Editing a minibinder against a bacterial 8-oxo-dGTP diphosphatase

The target, a bacterial 8-oxo-dGTP diphosphatase: MSHSTSSLPNAGNCTARHLHVTCAIIERSGLVLAARRGPAMSMAGKWEFPGGKIEAGETATDCLRRELMEELTISARIGPALTPHTHHYSGILTVTLHPFLCTIEAGEPLAHEHDHLLWLPPAELAALDWAAADLPVLAEYLARR

The starting binder, 67 residues long: LSEEARELIEALLSFYRRVRMRPKGKNAKNENDFDAYEFEFDADISEEDAEDVRMILETIRRRAQAQ

Here is the predicted structure of the unmutated complex.
């Protein structure tokens, strides 16, 4: 029995996973909401735009409304999308992050798992220690202002 | 553990929220040793997500052993 030295043929395609994730750039009175991942979350202490994975049967905007209610206890108006940003991880995981500009329709943000919420001017956002996947979204947001 | 593997682990933990990573001993300090950690699945993880995570972890393990 000889072992092939070639890479796995189509197994990579069968095992590759492509996730679609939403995130919210929430604006209020010239400020932007940033959320820090809490100690019970993976990557605790990193800052992010809140959001989550789109589940089967959801649109991106339905997902984001659900996630913002769950994470921050707010009802949000989902506005224009920014460019989706795709991240490739070693050929086996691909994640496309779908950012949206949002405003709050009802409620005051109250975090359930994040341990800090900050409202910052856009110019101050880059000083935070952002999760790596959020950096291209932040860069686009800042460049468009 | 390669930088690519570290990035993949971070992505897995960031986007598959029903999975946690723990050191096997209370004092595991070798972040370059993939076998120094274990991954726990929450009881409410979907079968699709659990399968994704197992596949990703096995791939990381296999690549670490080849190096």
């Amino acid at each position: 029995m000889s072992h092939s030295t070639s890479s796995l043929p189509n197994a990579g395609n069968c095992t590759a996973r492509h996730l679609h994730v939403t995130c919210a750039i929430i604006e209020r009175s010239g400020l932007v909401l940033a959320a820090r991942r809490g100690p019970a979350m993976s990557m605790a202490g990193k800052w992010e735009f809140p959001g989550g994975k789109i589940e089967a049967g959801e649109t991106a905007t339905d997902c984001l409304r659900r996630e913002l209610m769950e994470e921050l206890t707010i009802s949000a108006r989902i506005g224009p999308a920014l460019t989706p940003h795709t991240h490739h991880y070693s050929g086996i995981l691909t994640v496309t992050l779908h950012p949206f500009l949002c405003t709050i329709e009802a409620g005051e943000p109250l975090a359930h798992e994040h341990d800090h919420l900050l409202w910052l001017p856009p110019a101050e956002l880059a000083a935070l220690d952002w999760a790596a996947a959020d950096l291209p979204v932040l860069a686009e947001y800042l460049a468009r202002r | 553990l390669s930088e690519e593997a570290r990035e993949l682990i971070e992505a897995l933990l960031s986007f598959y929220r029903r999975v946690r990573m723990r050191p096997k001993g209370k004092n595991a300090k070798n972040e370059n040793d993939f076998d120094a950690y274990e991954f726990e699945f929450d009881a409410d993880i979907s079968e699709e997500d659990a399968e994704d995570v197992r596949m990703i972890l096995e791939t990381i393990r296999r690549r670490a052993q080849a190096q």

The site on the target includes a hydrophobic patch (L19, V21, Y89, I92, L93 and V95), a loop running from M41 to K46, and charged residues such as R17, R37, E48, K53 and E71. The binder meets it mainly with two helices. All structures and binding changes here are computational predictions, not experimental observations. Each candidate is made from, and compared with, the best design so far, called the reference.

1. The first candidate is S14R/F15L/R17L. In the binder's first helix, S14 grazes target R37, S42 and M43, and F15 rests on target V21, V95 and A133. Just past the helix, binder R17 forms a salt bridge with target E71 and a hydrogen bond to the G51 backbone. Computed binding goes down sharply, and the edits are dropped. The binder can no longer be placed reliably. Losing the salt bridge and crowding position 14 are plausible causes, but they cannot be separated.

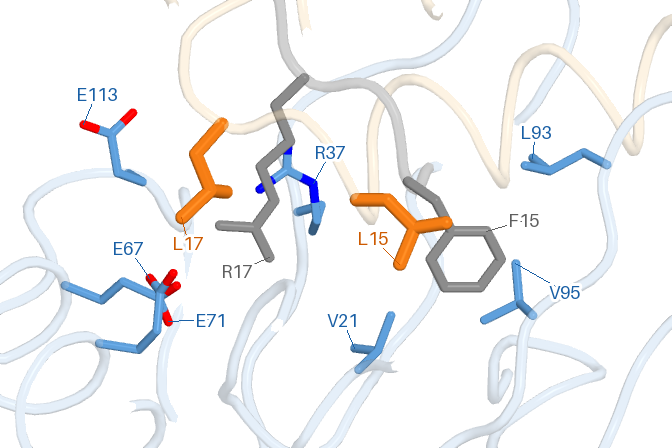
F15L and R17L near target V21, R37, E71 and V95, with old side chains in gray, new ones in orange and target residues in blue. In every panel, a dashed line is a polar contact in that particular model; the text goes by what most predictions agree on, which may be fewer bonds.

2. E10H replaces a first-helix glutamate that lies against target M43. The edit is predicted to be advantageous, and this candidate becomes the reference. The binder shifts, and H10 settles among target R37, K46, E48 and A131, hydrogen-bonding to E48. Binder E3 and E7 both gain salt bridges to target K46. Histidine probably suits this spot because it can donate a hydrogen bond to a carboxylate that would repel glutamate.

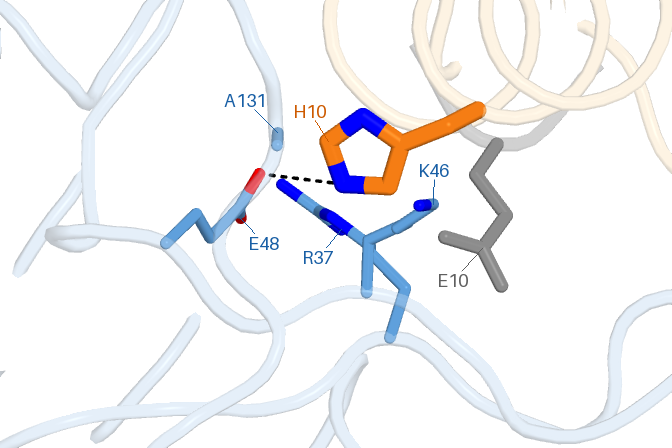
E10H with target R37, K46, E48 and A131, the old binder overlaid on the new pose.

3. S14A removes the hydroxyl with which binder S14 now hydrogen-bonds to target E48. Computed binding goes down, so serine stays. In a shifted pose, A14 makes a backbone hydrogen bond to target S42, and binder E3 and E7 lose target K46. The serine's bond likely helps hold the helix in place.

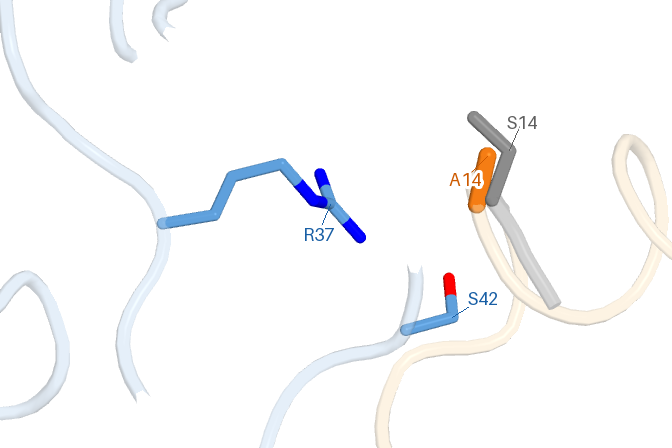
S14A with target R37 and S42, the old binder overlaid on the new pose.

4. Next comes R6N/L8M/D33E. In the first helix, R6 lies along target K46 and hydrogen-bonds to the A44 backbone, while L8 touches target Y89. The binder's loop residue D33 skims target M41. The combination is predicted to be very damaging and is set aside. M8 reaches target Y89, S90 and I92, but N6 and E33 find no lasting partner, and the binder moves and loses its K46 salt bridges. Asparagine may be too short to replace arginine, though no edit is tested alone.

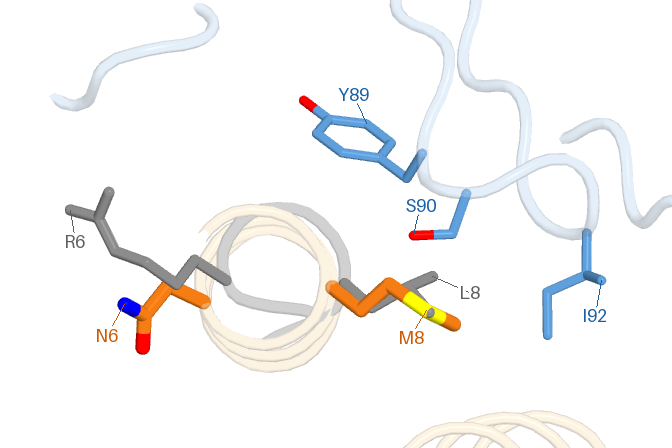
R6N and L8M with target Y89, S90 and I92, the old binder overlaid on the new pose.

5. E7M alters a first-helix glutamate that pairs with target K46, touches Y89 and A132, and hydrogen-bonds to the A132 backbone. The prediction is that this is damaging, and the reference stands. M7 only brushes target Y89 as the pose changes. Methionine can replace neither polar interaction, which probably explains the loss.

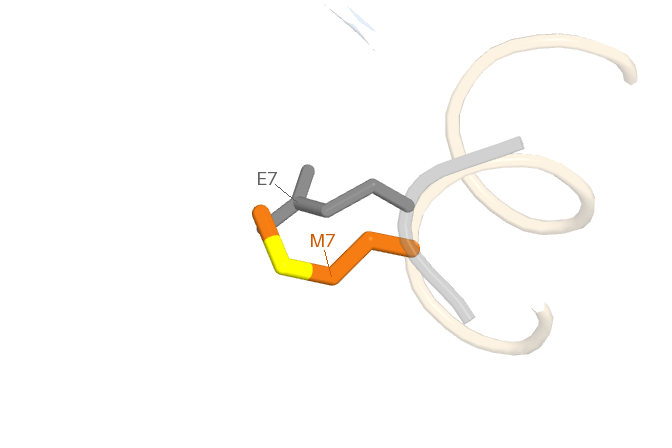
E7M, the old binder overlaid on the new pose, with no target residue near enough to draw.

6. S14T/F15H/Y16P/R17K rewrites the end of the first helix and the start of the following loop. Binder S14 bonds to target E48, F15 covers L19, V21, Y89 and V95, Y16 touches L19, and binder R17 pairs with E67 and E71. Computed binding goes down steeply, and none of the four is kept. No dependable pose emerges. A polar ring on the hydrophobic patch or a proline restricting the backbone could each be responsible.

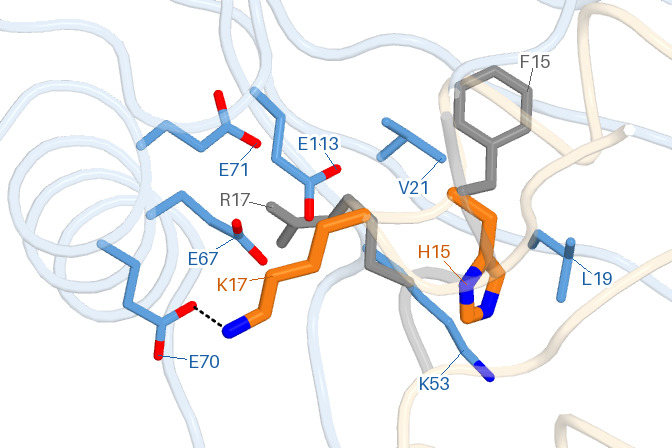
R17K and F15H near target L19, V21, E67 and E71.

7. In E4Y/F15W/N32L, the edited binder residues are E4, which hydrogen-bonds to target S90, F15 on the hydrophobic patch, and N32, a loop residue bonded to the target's M43 backbone. Together the edits are predicted to be damaging, and they are discarded. Y4 leans on target S90, W15 contacts V21, V95 and A133, and L32 has no stable contact. The binder shifts and loses the K46 salt bridges from E3 and E7. Added bulk or the two lost hydrogen bonds may be the cause.

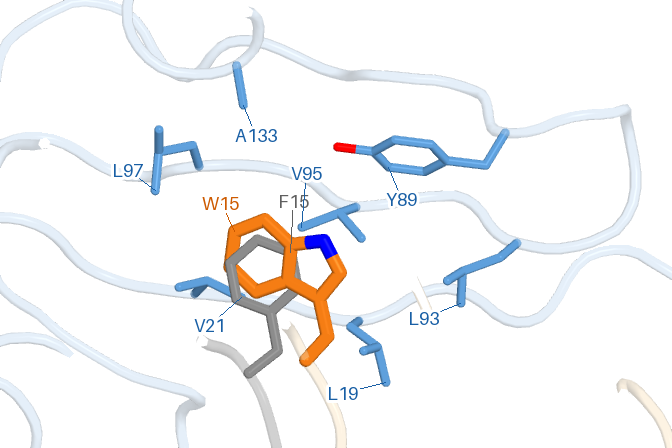
F15W among target L19, V21, Y89, V95 and A133.

8. L1A/L13F/D33E changes three lightly engaged binder residues: L1 and D33 graze target M41, and L13, in the first helix, grazes target R37. Computed binding goes down a long way, leaving the reference unchanged. F13 meets target S42, A1 and E33 hold no contact, and the K46 salt bridges disappear as the binder moves. The larger ring may displace the helix, but the contacts do not settle this.

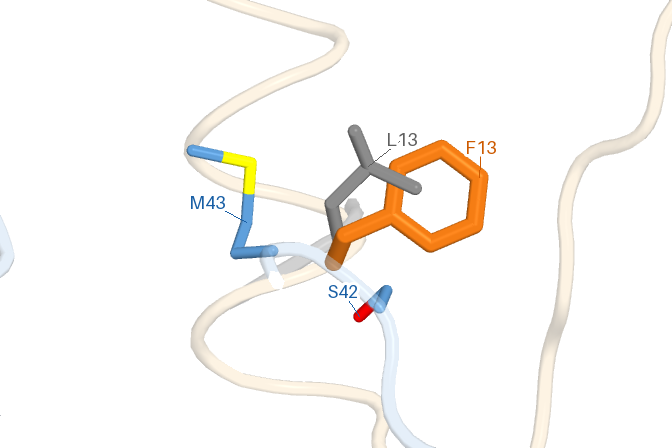
L13F with target S42 and M43, the old binder overlaid on the new pose.

9. A11W/D49E/M55Q involves both helices. In the first, A11 sits against target Y89. In the second, D49 pairs with target K53 and M55 just reaches target C14. This candidate is predicted to be strongly damaging and is not kept. W11 spreads over target L19, V21, Y89, V95, L97 and A133, yet the pose shifts, binder E7 loses target K46 and A132, and neither E49 nor Q55 holds a partner. Extensive packing by one residue apparently need not offset losses elsewhere.

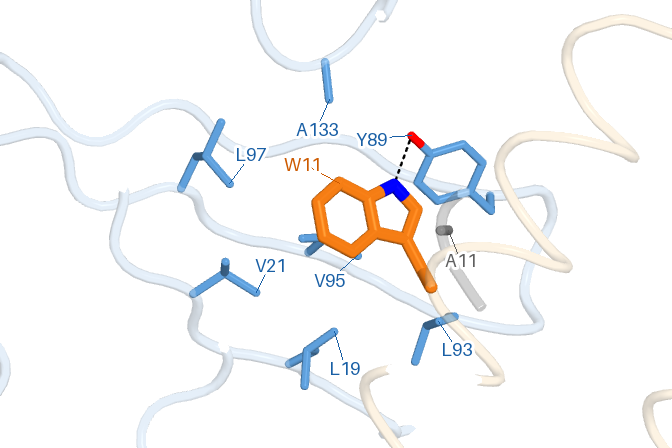
A11W among target L19, V21, Y89, V95, L97 and A133.

10. M21E/N32I/E48K edits binder M21, a strand residue against target M41, binder N32, bonded to the target's M43 backbone, and binder E48, a second-helix residue with no persistent contact. A large drop in computed binding follows, and the reference remains. The binder's placement becomes uncertain. Putting a charge beside the target's methionine and removing a hydrogen-bonding amide are both possible reasons.

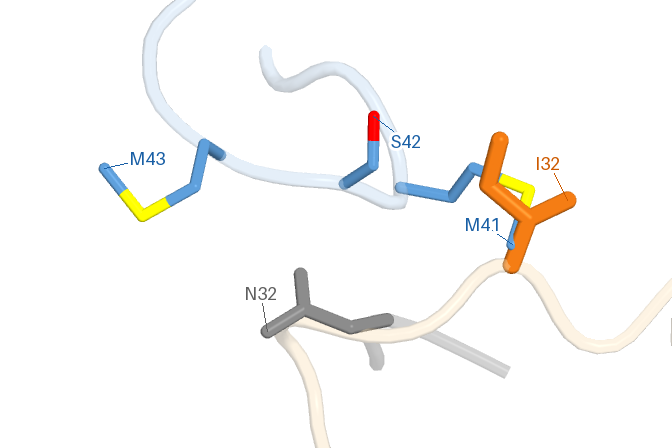
N32I near target M41, S42 and M43, the variant overlaid on the earlier pose.

11. The next candidate is I9L/E31P/R62E/R63M. First-helix I9 contacts target M41, and loop residue E31 skims M41 and S42. In the second helix, R62 has no regular partner and R63 grazes target S90. Computed binding goes up, and all four edits enter the reference. L9 now rests on target A44, while the other three remain marginal. Binder L1 gains target M43, and M55 gains C14. A closer fit to the target's loop may help, but no single edit can be credited.

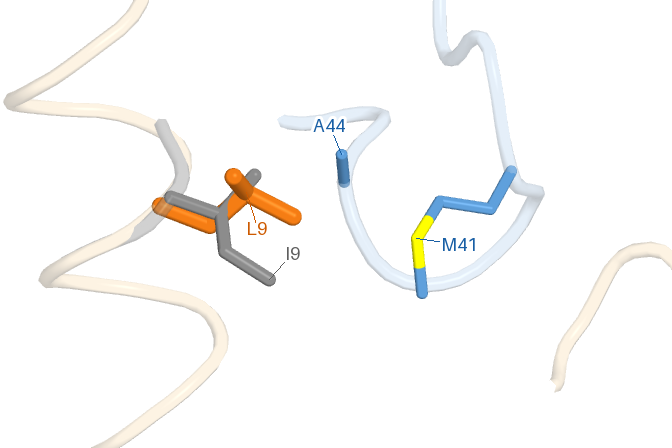
I9L with target M41 and A44.

12. R6E reverses the charge of a binder residue that now pairs with target D129, bonds to the M43 backbone and lies beside the positive K46. The edit is predicted to be tolerated, with essentially no change, so the reference keeps R6. E6 touches target M43 and K46 only lightly. Relief of the repulsion from K46 may balance the lost bonds. This also cautions against blaming the loss of arginine alone for candidate 4.

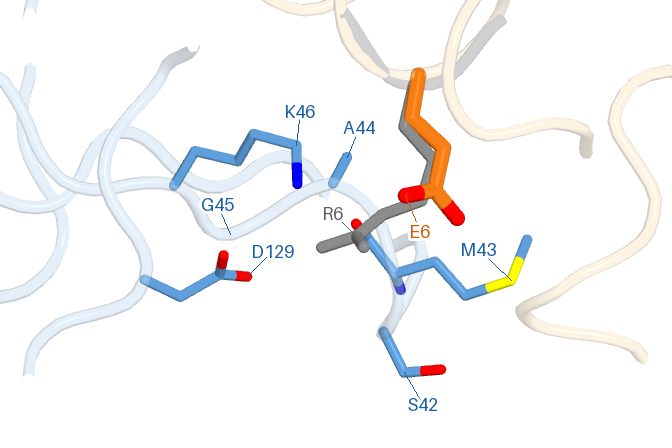
R6E beside target M43, K46 and D129.

13. H10E restores the starting glutamate where binder H10 contacts target R37, K46, E48 and A131. Computed binding goes down, and histidine is retained. E10 returns to target M43, the pose shifts, and binder E3 loses target K46. This mirrors candidate 2 and supports the inference that H10 anchors the helix.

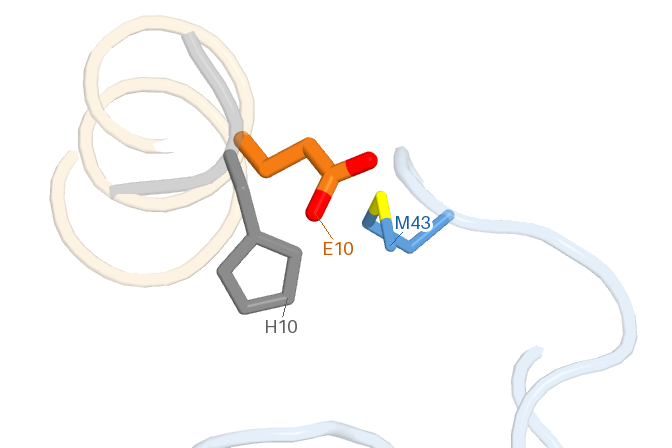
H10E with target M43, the old binder overlaid on the new pose.

14. D52N neutralizes a second-helix aspartate that touches target A16 and forms a salt bridge with target R17. The swap is predicted to be damaging, so D52 stays. N52 makes only glancing contact with that arginine. Because the two side chains are so similar in size, the negative charge is probably what matters.

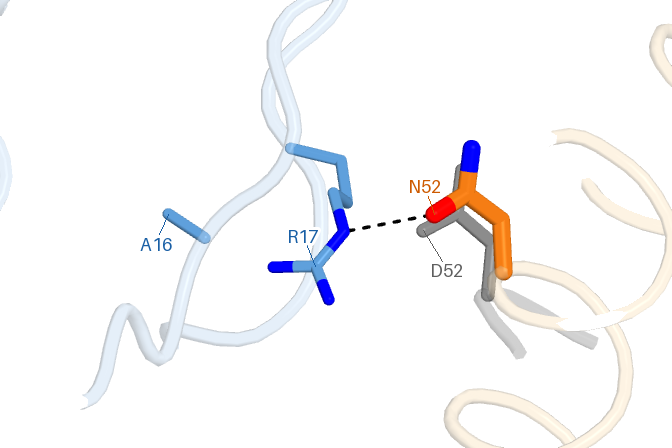
D52N with target A16 and R17.

15. L1M/F15L/M55L exchanges three hydrophobic binder residues. L1 touches target M43, F15 covers L19, V21, Y89 and V95, and M55 lies along C14, T15 and A16. The set is predicted to be advantageous and becomes the reference. M1 keeps target M43, L15 contacts V21, and L55 moves to I92. The contacts are no more extensive, so they do not readily explain the gain. F15L also appears in candidate 1, which suggests that its companions caused the loss there, although the background differs.

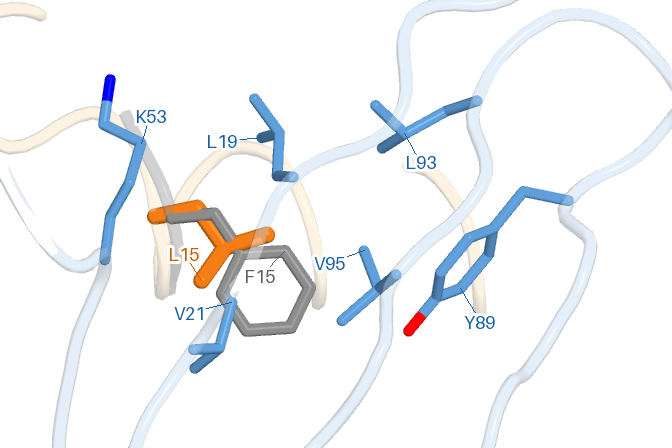
F15L among target L19, V21, Y89, L93 and V95.

16. D49R reverses the charge of the second-helix aspartate paired with target K53. Computed binding goes down markedly, and the edit is rejected. R49 finds a salt bridge with target E55 but sits close to the positive K53, while binder S14 loses target E48 and L55 loses I92. Trading attraction to K53 for repulsion likely outweighs the new pairing.

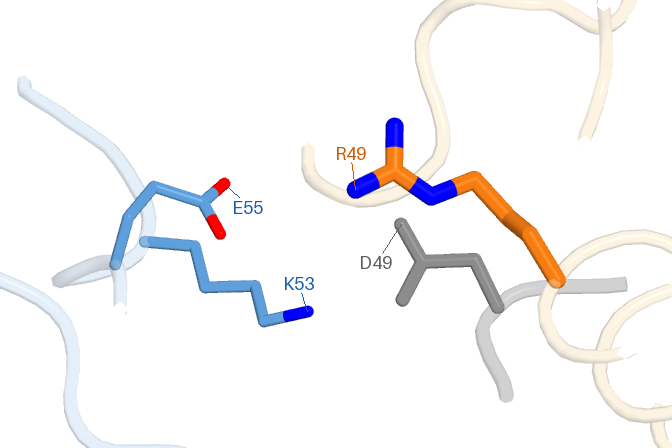
D49R with target K53 and E55.

The best design overall is candidate 15, which carries L1M/I9L/E10H/F15L/E31P/M55L/R62E/R63M. It is predicted to bind far better than the start, with a confidently modelled interface.

Its sequence: MSEEARELLHALLSLYRRVRMRPKGKNAKNPNDFDAYEFEFDADISEEDAEDVRLILETIREMAQAQ

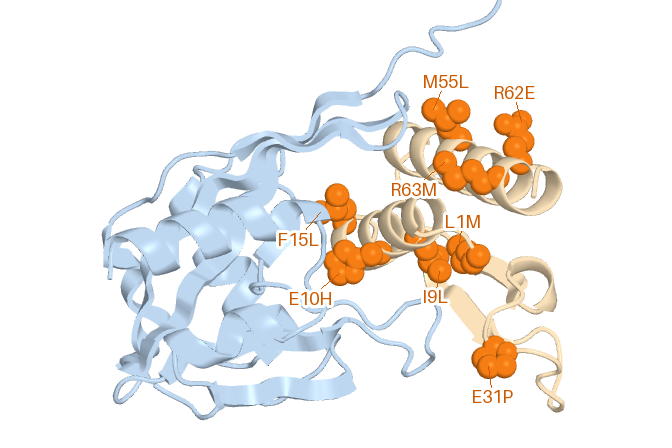
The final complex, with the target in pale blue, the binder in pale orange and side chains that differ from the start as orange spheres.

The predictions favor a first helix held by specific polar contacts: histidine at binder position 10 and serine at 14, both bonding to target E48, and glutamate at 7, pairing with target K46. Each is supported by a single edit. Binder E3 also pairs with K46, while position 6 accepts either arginine or glutamate. On the second helix, the predictions favor aspartates at 49 and 52, facing target K53 and R17.

The evidence for the remaining positions comes from combined edits. The favored design keeps arginine at binder position 17 for target E67 and E71, and asparagine at 32 for the loop around target S42. Leucines at 8, 15 and 55 meet the target's hydrophobic patch, alanine at 11 sits against Y89, and M1, L9 and M21 contact M43.

The predictions argue against glutamate at binder position 10, removing the polar groups at 7 or 14, neutralizing 52 and reversing the charge at 49. Larger aromatic residues at 11, 13 or 15 also call for caution, since each appears only in a candidate whose pose shifts and whose computed binding goes down.